Changing a nanobody against a DUF5069 domain protein, one trial at a time

The target is a DUF5069 domain-containing protein from Verrucomicrobiota, and the sequence shown may be one domain of it.
Target sequence: MPSVPGLRSAREKVGRLVYFGRMLDKVRLHARGLLPPDFVTNLGYGVPRSLDGRCCTFLGVRYEALVARVLQGGSDEEILAWAHANGTPRSDADCELFNAFMSKRGWRDDGSETLRRRIVEFGLTGKPIDTYFDLFDYDEGRAS
Starting nanobody, numbered sequentially from its first residue: EVQLVESGGGLVQAGGSLRLSCVASGIDISGNLNAWYRQPPGNERDWVATISKEGTYYADSVKGRFTVSRDNAKNTLYLQMNSLEPEDTATYYCWDFYHNIWGQGTLVTVSS

Co-folded model of the target and the binder:
Amino acid sequence: MPSVPGLRSAREKVGRLVYFGRMLDKVRLHARGLLPPDFVTNLGYGVPRSLDGRCCTFLGVRYEALVARVLQGGSDEEILAWAHANGTPRSDADCELFNAFMSKRGWRDDGSETLRRRIVEFGLTGKPIDTYFDLFDYDEGRAS
Amino acid sequence: EVQLVESGGGLVQAGGSLRLSCVASGIDISGNLNAWYRQPPGNERDWVATISKEGTYYADSVKGRFTVSRDNAKNTLYLQMNSLEPEDTATYYCWDFYHNIWGQGTLVTVSS
Repeated sequence: MPSVPGLRSAREKVGRLVYFGRMLDKVRLHARGLLPPDFVTNLGYGVPRSLDGRCCTFLGVRYEALVARVLQGGSDEEILAWAHANGTPRSDADCELFNAFMSKRGWRDDGSETLRRRIVEFGLTGKPIDTYFDLFDYDEGRAS
Repeated sequence: EVQLVESGGGLVQAGGSLRLSCVASGIDISGNLNAWYRQPPGNERDWVATISKEGTYYADSVKGRFTVSRDNAKNTLYLQMNSLEPEDTATYYCWDFYHNIWGQGTLVTVSS
């Protein structure tokens, strides 16, 4: 799959958090009609076990409230500050645990079977993909 | 065929009120995330209000003056606009987040 302009790697941080910036990018692109259809089904609406859903649960905000805040505009840092103010305060240690979980999702956990199926579906069999973050990098052309 | 159709726009004096409607067909909007945007002349679309299962949300510029609501039996989204100001002049669009469907817009002009 070719790269999606404006969609950052799940590994990139906003503040101390991986994934958060990518989640914001998906909402912004979708609101502009620029998010490819395959990614629209991966938005966190109604799917608490998705990576979007897990990020929102960690922050203590509902996905739809986050979407509403993103639609208002503003920087990543402003939106993260809003999430901290309206959700669960998180320590540096909490963020380290969250980052470790998210970065390793799909590796020897209950997401692994689905990840293996997705690797085949995406035509990426044989690539060194152990996690969903790896899958995104190969699928979106950041890795080869 | 799936579409959203806005209506209820027009010319109104400052301080006045309007109620916009957005009728959905081909999709069921109940329980979904829906939003109103507006595009002032010569500017980008700005977010106005959102309604979802979790609640309602408003841009600071309209808070206390505008109310978004939904009639699920009529599959219709509404925007009640009170205490209108000339700065509210724009084409107003409704949007369904999940299906990524936009309406064609309805023009609201607020004269001073």
Every structure and every outcome described here comes from computation; none has been measured.

Trial 1. The starting nanobody is the reference. What happens with Asn32→His + Ser52→Ala, which puts an aromatic ring in CDR1 and removes a hydroxyl in CDR2?

Result: the pair is predicted to be tolerated, with no real change, so the reference stays as it is. Asn32 has no steady contact with the target, while His32 makes a backbone hydrogen bond to the target's Tyr45. Ser52 only grazes the target's Glu64, and Ala52 rests against it more firmly. These extra contacts bring no predicted gain, and the contacts don't say why.

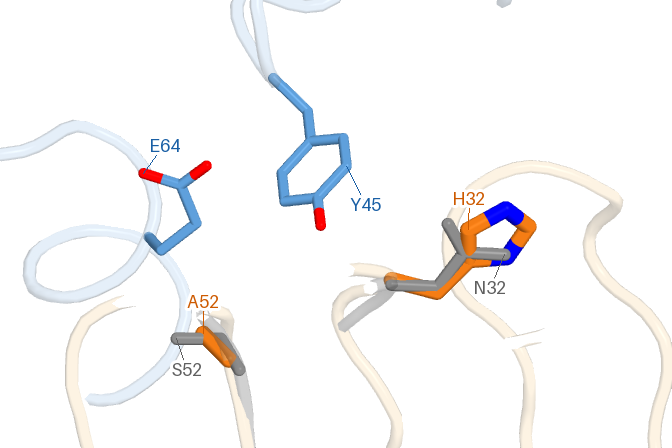
Asn32→His and Ser52→Ala near the target's Tyr45 and Glu64, with the old side chains gray, the new ones orange and the target's residues blue. Here and below, any dashes link polar atoms that lie close in one sampled model; the description keeps to bonds found in a majority of the models.

Trial 2. Now position 52 changes alone. What does Ser52→Gly do, leaving no side chain at all at this point in CDR2?

Result: this replacement is predicted to be highly advantageous, and Gly52 joins the reference. Residue 52 itself still makes only light contact, now with the target's Tyr45 and Glu64. The gains are around it: Leu33 reaches Tyr45, Trp47 reaches Ala68, and the backbone of Lys53 hydrogen-bonds to Tyr45. Perhaps the smaller residue lets its neighbors settle closer to the target.

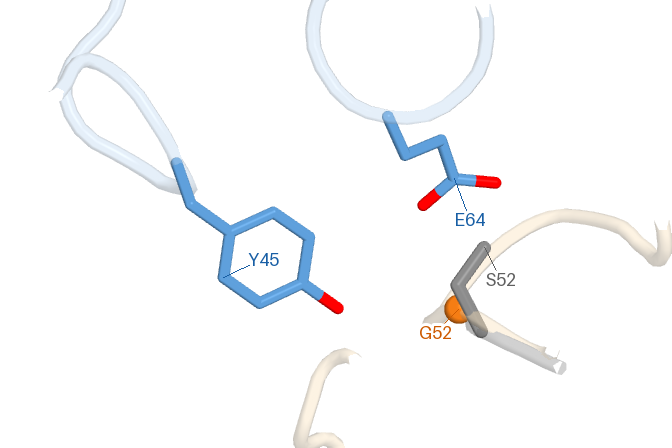
Ser52→Gly beside the target's Tyr45 and Glu64.

Trial 3. Glu54, in CDR2, is acidic. Does Glu54→Asp, which keeps the charge but shortens the side chain, make a difference?

Result: it is predicted to be damaging, by a plain margin, and Glu54 stays. Glu54 forms a salt bridge with the target's Arg62. Asp54 still touches Arg62 and keeps its backbone hydrogen bond to Glu64, but the salt bridge is gone. The shorter side chain probably holds the charge too far from the arginine.

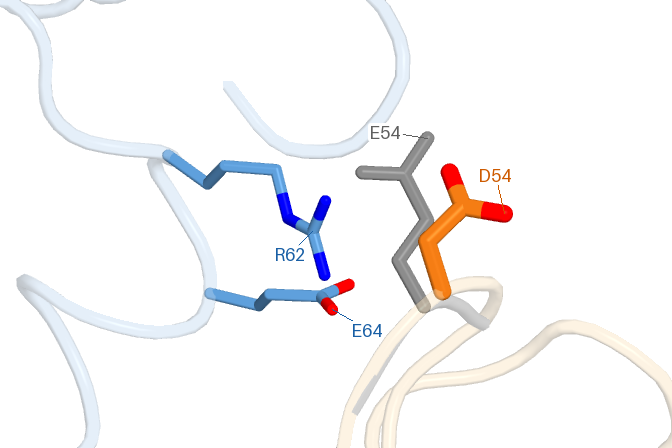
Glu54→Asp near the target's Arg62 and Glu64.

Trial 4. Tyr98 sits in CDR3. What follows from Tyr98→Leu, which trades a polar aromatic side chain for a smaller, greasy one?

Result: the replacement is predicted to be advantageous, and Leu98 enters the reference. Tyr98 has only slight contact with the target's His30 and Val40, whereas Leu98 lies against Tyr45. A smaller, apolar side chain may simply suit this spot better than tyrosine.

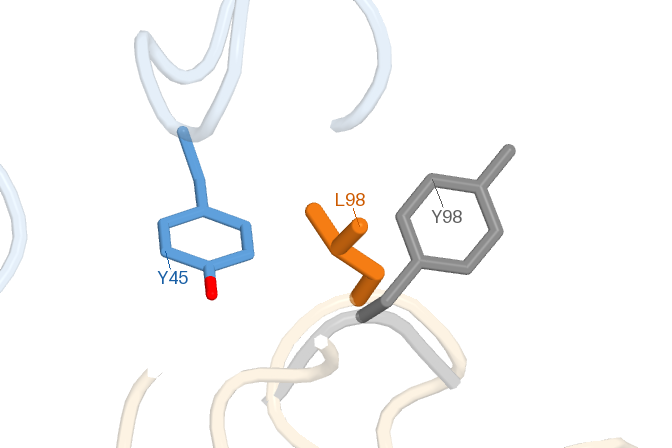
Tyr98→Leu near the target's Tyr45.

Trial 5. Trp95 is also in CDR3. Can Trp95→Val, still hydrophobic but much smaller, do the same job?

Result: it is predicted to be severely damaging, so Trp95 stays. The tryptophan covers the target's His30, Ala31 and Leu71. With valine, the modelling gives no reliable bound arrangement, so there are no new contacts to compare. Valine is probably too small to fill the tryptophan's place.

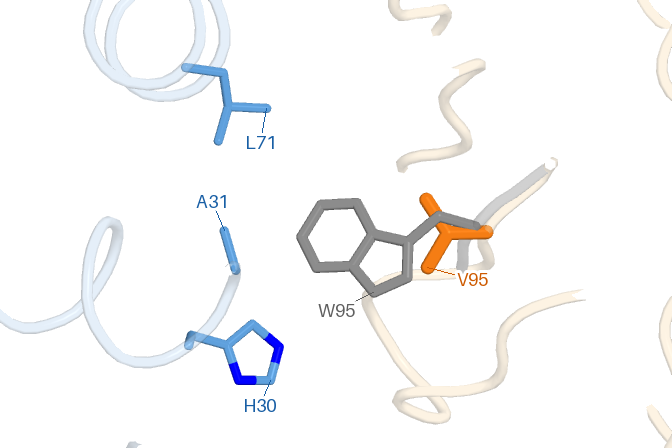
Trp95→Val, with the variant laid onto the earlier design's pose, near the target's His30, Ala31 and Leu71.

Trial 6. Back to position 98, now leucine. How does Leu98→Ala, a further cut in size, compare?

Result: alanine is predicted to be tolerated, neither better nor worse, and the reference keeps Leu98. The contact with the target's Tyr45 disappears, leaving a light touch on Val40. The leucine's contact therefore seems to matter little here, and the earlier gain may owe as much to losing the tyrosine.

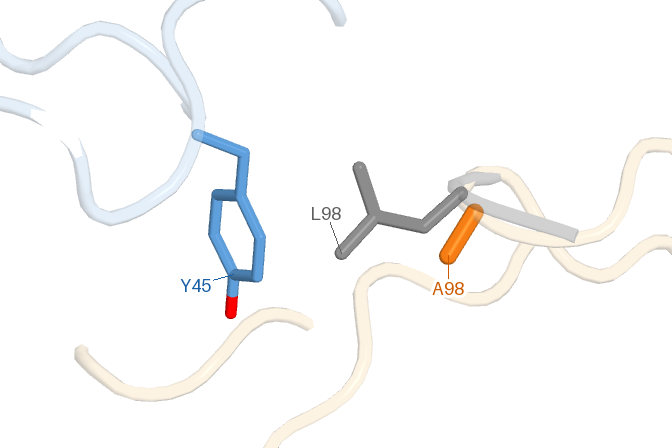
Leu98→Ala near the target's Tyr45.

Trial 7. Gly55 lies in CDR2. What does Gly55→Ser do, adding one small polar side chain?

Result: it is predicted to be severely damaging, and Gly55 stays. The glycine's backbone hydrogen-bonds to the target's Glu64. Ser55 also hydrogen-bonds to Glu64, yet the backbone bonds from Lys53 and Glu54 to that residue are lost, as is Glu54's packing against Arg62. Even a small side chain may be too much in this turn of the chain.

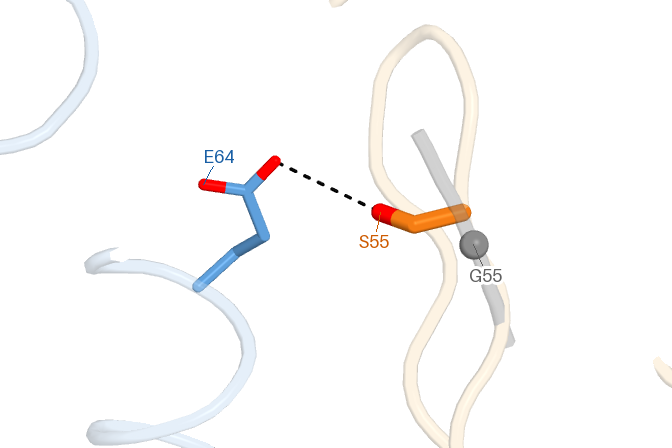
Gly55→Ser near the target's Glu64.

Trial 8. What if the side chain at the same position is large and aromatic, as in Gly55→Tyr?

Result: this replacement too is predicted to be severely damaging, and the reference is unchanged. Tyr55 gains contact with the target's Arg62, but the glycine's backbone bond to Glu64 goes, along with the same Lys53 and Glu54 contacts as with serine. The new contact does not make up for them, which again fits a position with little room for a side chain.

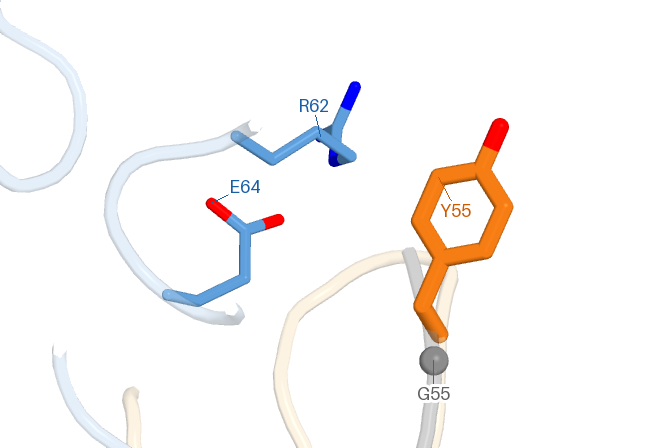
Gly55→Tyr near the target's Arg62 and Glu64.

Trial 9. Two replacements come together: Tyr58→Leu in CDR2 + His99→Gly in CDR3. What do they do as a pair?

Result: the pair is predicted to be advantageous, and both replacements join the reference. None of the four side chains, old or new, has a steady contact with the target. The one recorded gain is nearby, where Leu98 now also meets the target's Leu43. The contacts explain little more, and the trial can't show which replacement helps.

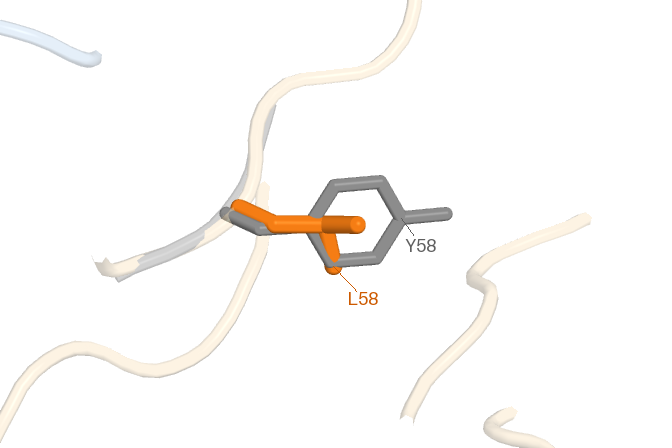
Tyr58→Leu, with no target residue close enough to be drawn.

Trial 10. What comes of Tyr57→Arg in CDR2 + Phe97→Tyr in CDR3, one adding a positive charge and the other a hydroxyl?

Result: together they are predicted to be severely damaging, and neither is kept. In the reference, Tyr57 hydrogen-bonds to the target's Glu64 and lies against Ala65 and Ala68. Phe97 sits among His30, Leu43, Tyr45, Tyr63 and Val67, with a backbone hydrogen bond to His30. The variant has no dependable bound model. Polar groups may fit poorly in such largely apolar surroundings, but the blame can't be divided.

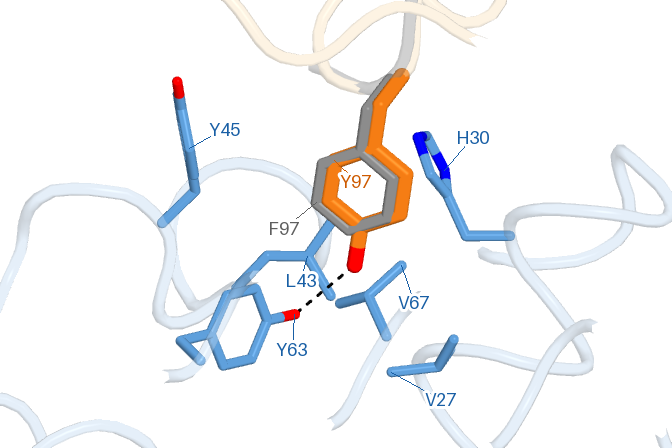
Phe97→Tyr near the target's Val27, His30, Leu43, Tyr45, Tyr63 and Val67.

Trial 11. Asn100 is near the end of CDR3. Does Asn100→His, a larger polar side chain with a ring, change the outcome?

Result: it is predicted to be tolerated, about level with the reference, which keeps Asn100. The asparagine rests on the target's His30. The histidine does too, adds contact with Ala31 and Gly33, and hydrogen-bonds to His30's backbone. More contacts do not mean a better prediction here, and the model gives no clear reason.

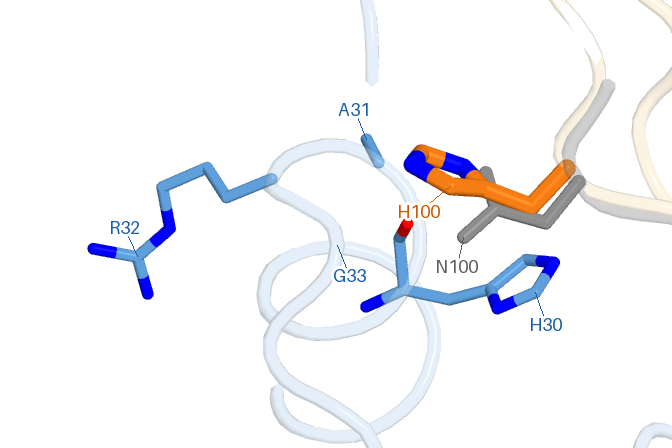
Asn100→His near the target's His30, Ala31, Arg32 and Gly33.

Trial 12. Leu33, in CDR1, is hydrophobic. Is Leu33→Ile, equal in size and greasiness but branched differently, an even trade?

Result: no, it is predicted to be severely damaging, and Leu33 stays. Isoleucine keeps the leucine's contacts with the target's Tyr45, Glu64 and Val67 and even adds Tyr63. Elsewhere, Thr50 gains Ala68 while Leu98 loses Leu43. These shifts don't account for so large a drop; a dependence on side-chain shape is only a possibility.

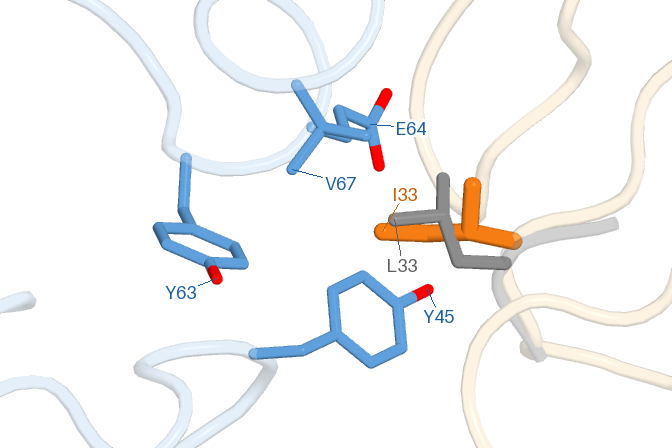
Leu33→Ile near the target's Tyr45, Tyr63, Glu64 and Val67.

Trial 13. Consider Gly31→Met in CDR1 + Tyr57→Phe in CDR2. The second removes only a hydroxyl. How does the pair fare?

Result: the pair is predicted to be severely damaging, and the reference holds. Residue 31 keeps its backbone hydrogen bond to the target's Tyr45. Phe57 still lies against Glu64, Ala65 and Ala68 but loses the tyrosine's hydrogen bond to Glu64, and Leu98 loses Leu43. The missing hydroxyl may contribute, though the methionine can't be ruled out.

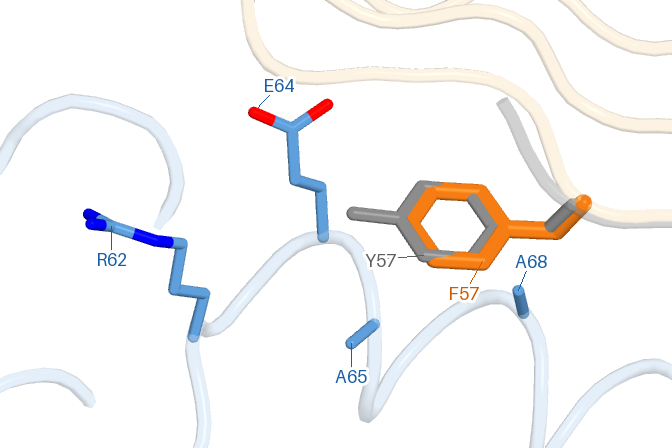
Tyr57→Phe near the target's Arg62, Glu64, Ala65 and Ala68.

Trial 14. Position 57 is now tested alone. What does Tyr57→Ser do, keeping a hydroxyl but losing the ring?

Result: it is predicted to be severely damaging, so Tyr57 stays. Ser57 merely skims the target's Ala65 and Ala68, and the hydrogen bond to Glu64 is gone. Gly55's backbone bond to Glu64 is lost as well. New contacts from Asn32, Trp95 and Asn100 do not compensate. A hydroxyl without the bulk of the ring seems not to be enough.

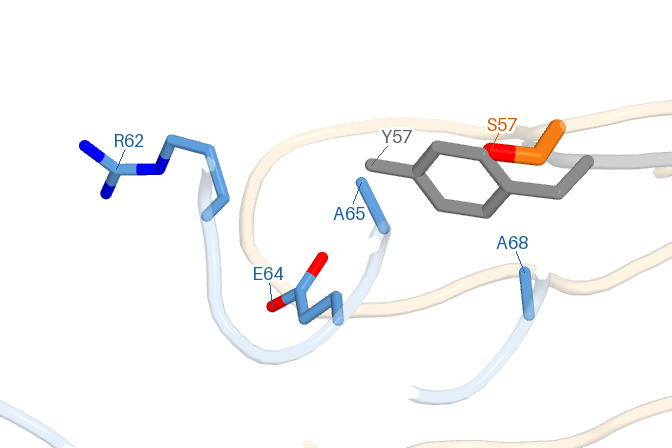
Tyr57→Ser near the target's Arg62, Glu64, Ala65 and Ala68.

Trial 15. What about Asn32→Trp in CDR1 + Ala59→Ser just after CDR2, a very large side chain and a small polar one?

Result: the pair is predicted to be severely damaging and is not kept. Trp32 gains broad contact with the target's Tyr45, Tyr63 and Glu64, while Ser59 loses a faint touch on Gln72. Meanwhile Gly31's backbone bond to Tyr45, Leu33's contact with Tyr45 and Trp47's with Ala68 all vanish. The bulky tryptophan may push its neighbors aside, but the two replacements are not separated.

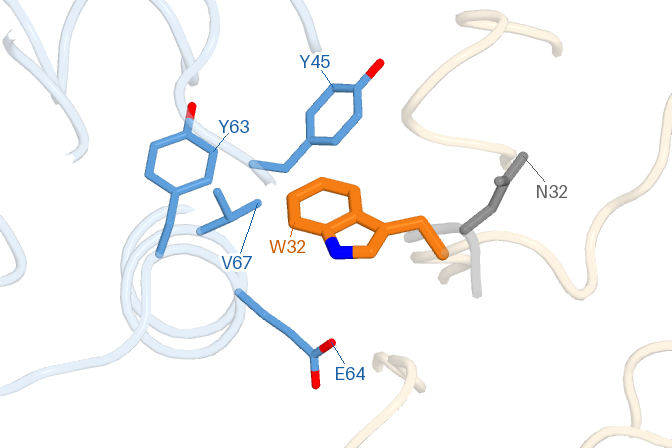
Asn32→Trp near the target's Tyr45, Tyr63, Glu64 and Val67.

Trial 16. Finally, how does Tyr57→Val in CDR2 + Asn100→Tyr in CDR3 compare, one side chain shrinking and the other growing?

Result: this pair is predicted to be severely damaging, and the reference stands. Tyr57's contacts with the target's Glu64, Ala65 and Ala68, and Asn100's with His30, have no trustworthy counterpart, because the variant yields no convincing bound model. Valine can't replace tyrosine's hydrogen bond, but the share due to Tyr100 is unknown.

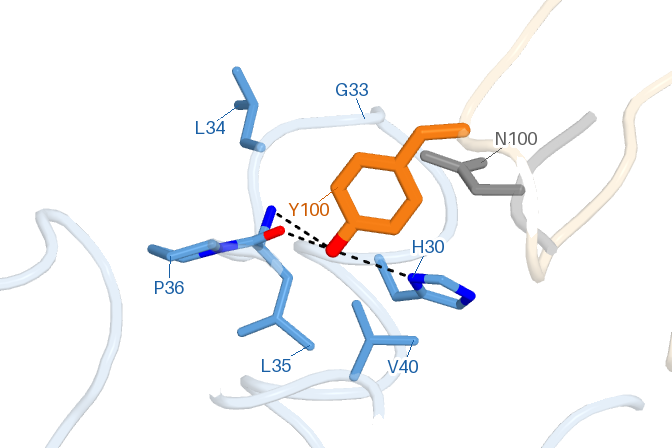
Asn100→Tyr near the target's His30, Gly33, Leu34, Leu35, Pro36 and Val40.

The overall best design is therefore the start plus Ser52→Gly, Tyr98→Leu, Tyr58→Leu and His99→Gly, and it is predicted to be far better than the start.
Final nanobody: EVQLVESGGGLVQAGGSLRLSCVASGIDISGNLNAWYRQPPGNERDWVATIGKEGTYLADSVKGRFTVSRDNAKNTLYLQMNSLEPEDTATYYCWDFLGNIWGQGTLVTVSS

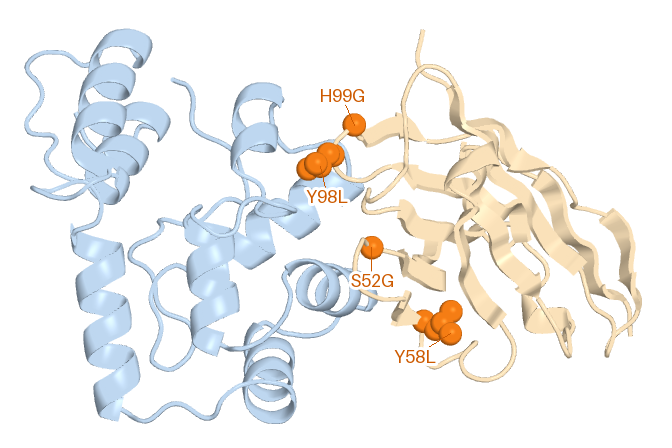
The whole final complex, target pale blue and binder pale orange, with the side chains that differ from the start as orange spheres.

What do the predictions favor against this target? In CDR3, they favor a large aromatic at 95, over the target's His30 and Ala31, and phenylalanine at 97, among His30, Leu43, Tyr45, Tyr63 and Val67. Valine at 95 fails; tyrosine at 97 is tried only alongside another replacement. In CDR2, they favor tyrosine at 57, whose ring meets Ala65 and Ala68 and which hydrogen-bonds to Glu64; every variant there does badly, though only serine is tested alone. Glutamate at 54 suits Arg62 better than the shorter aspartate. Leucine at 33 is preferred even to isoleucine.

Glycine is favored at 52 and 55, where the nearby backbone bonds to Tyr45 and Glu64. Position 98 does better with leucine than tyrosine and accepts alanine, and position 100 accepts asparagine or histidine. The things to avoid are side chains at 55, a lost salt bridge at 54 and shrinking the aromatics at 57 and 95. Tryptophan at 32 is a doubtful choice, since it fails only in company. Added contacts alone are a poor guide: several variants gain them without any predicted benefit.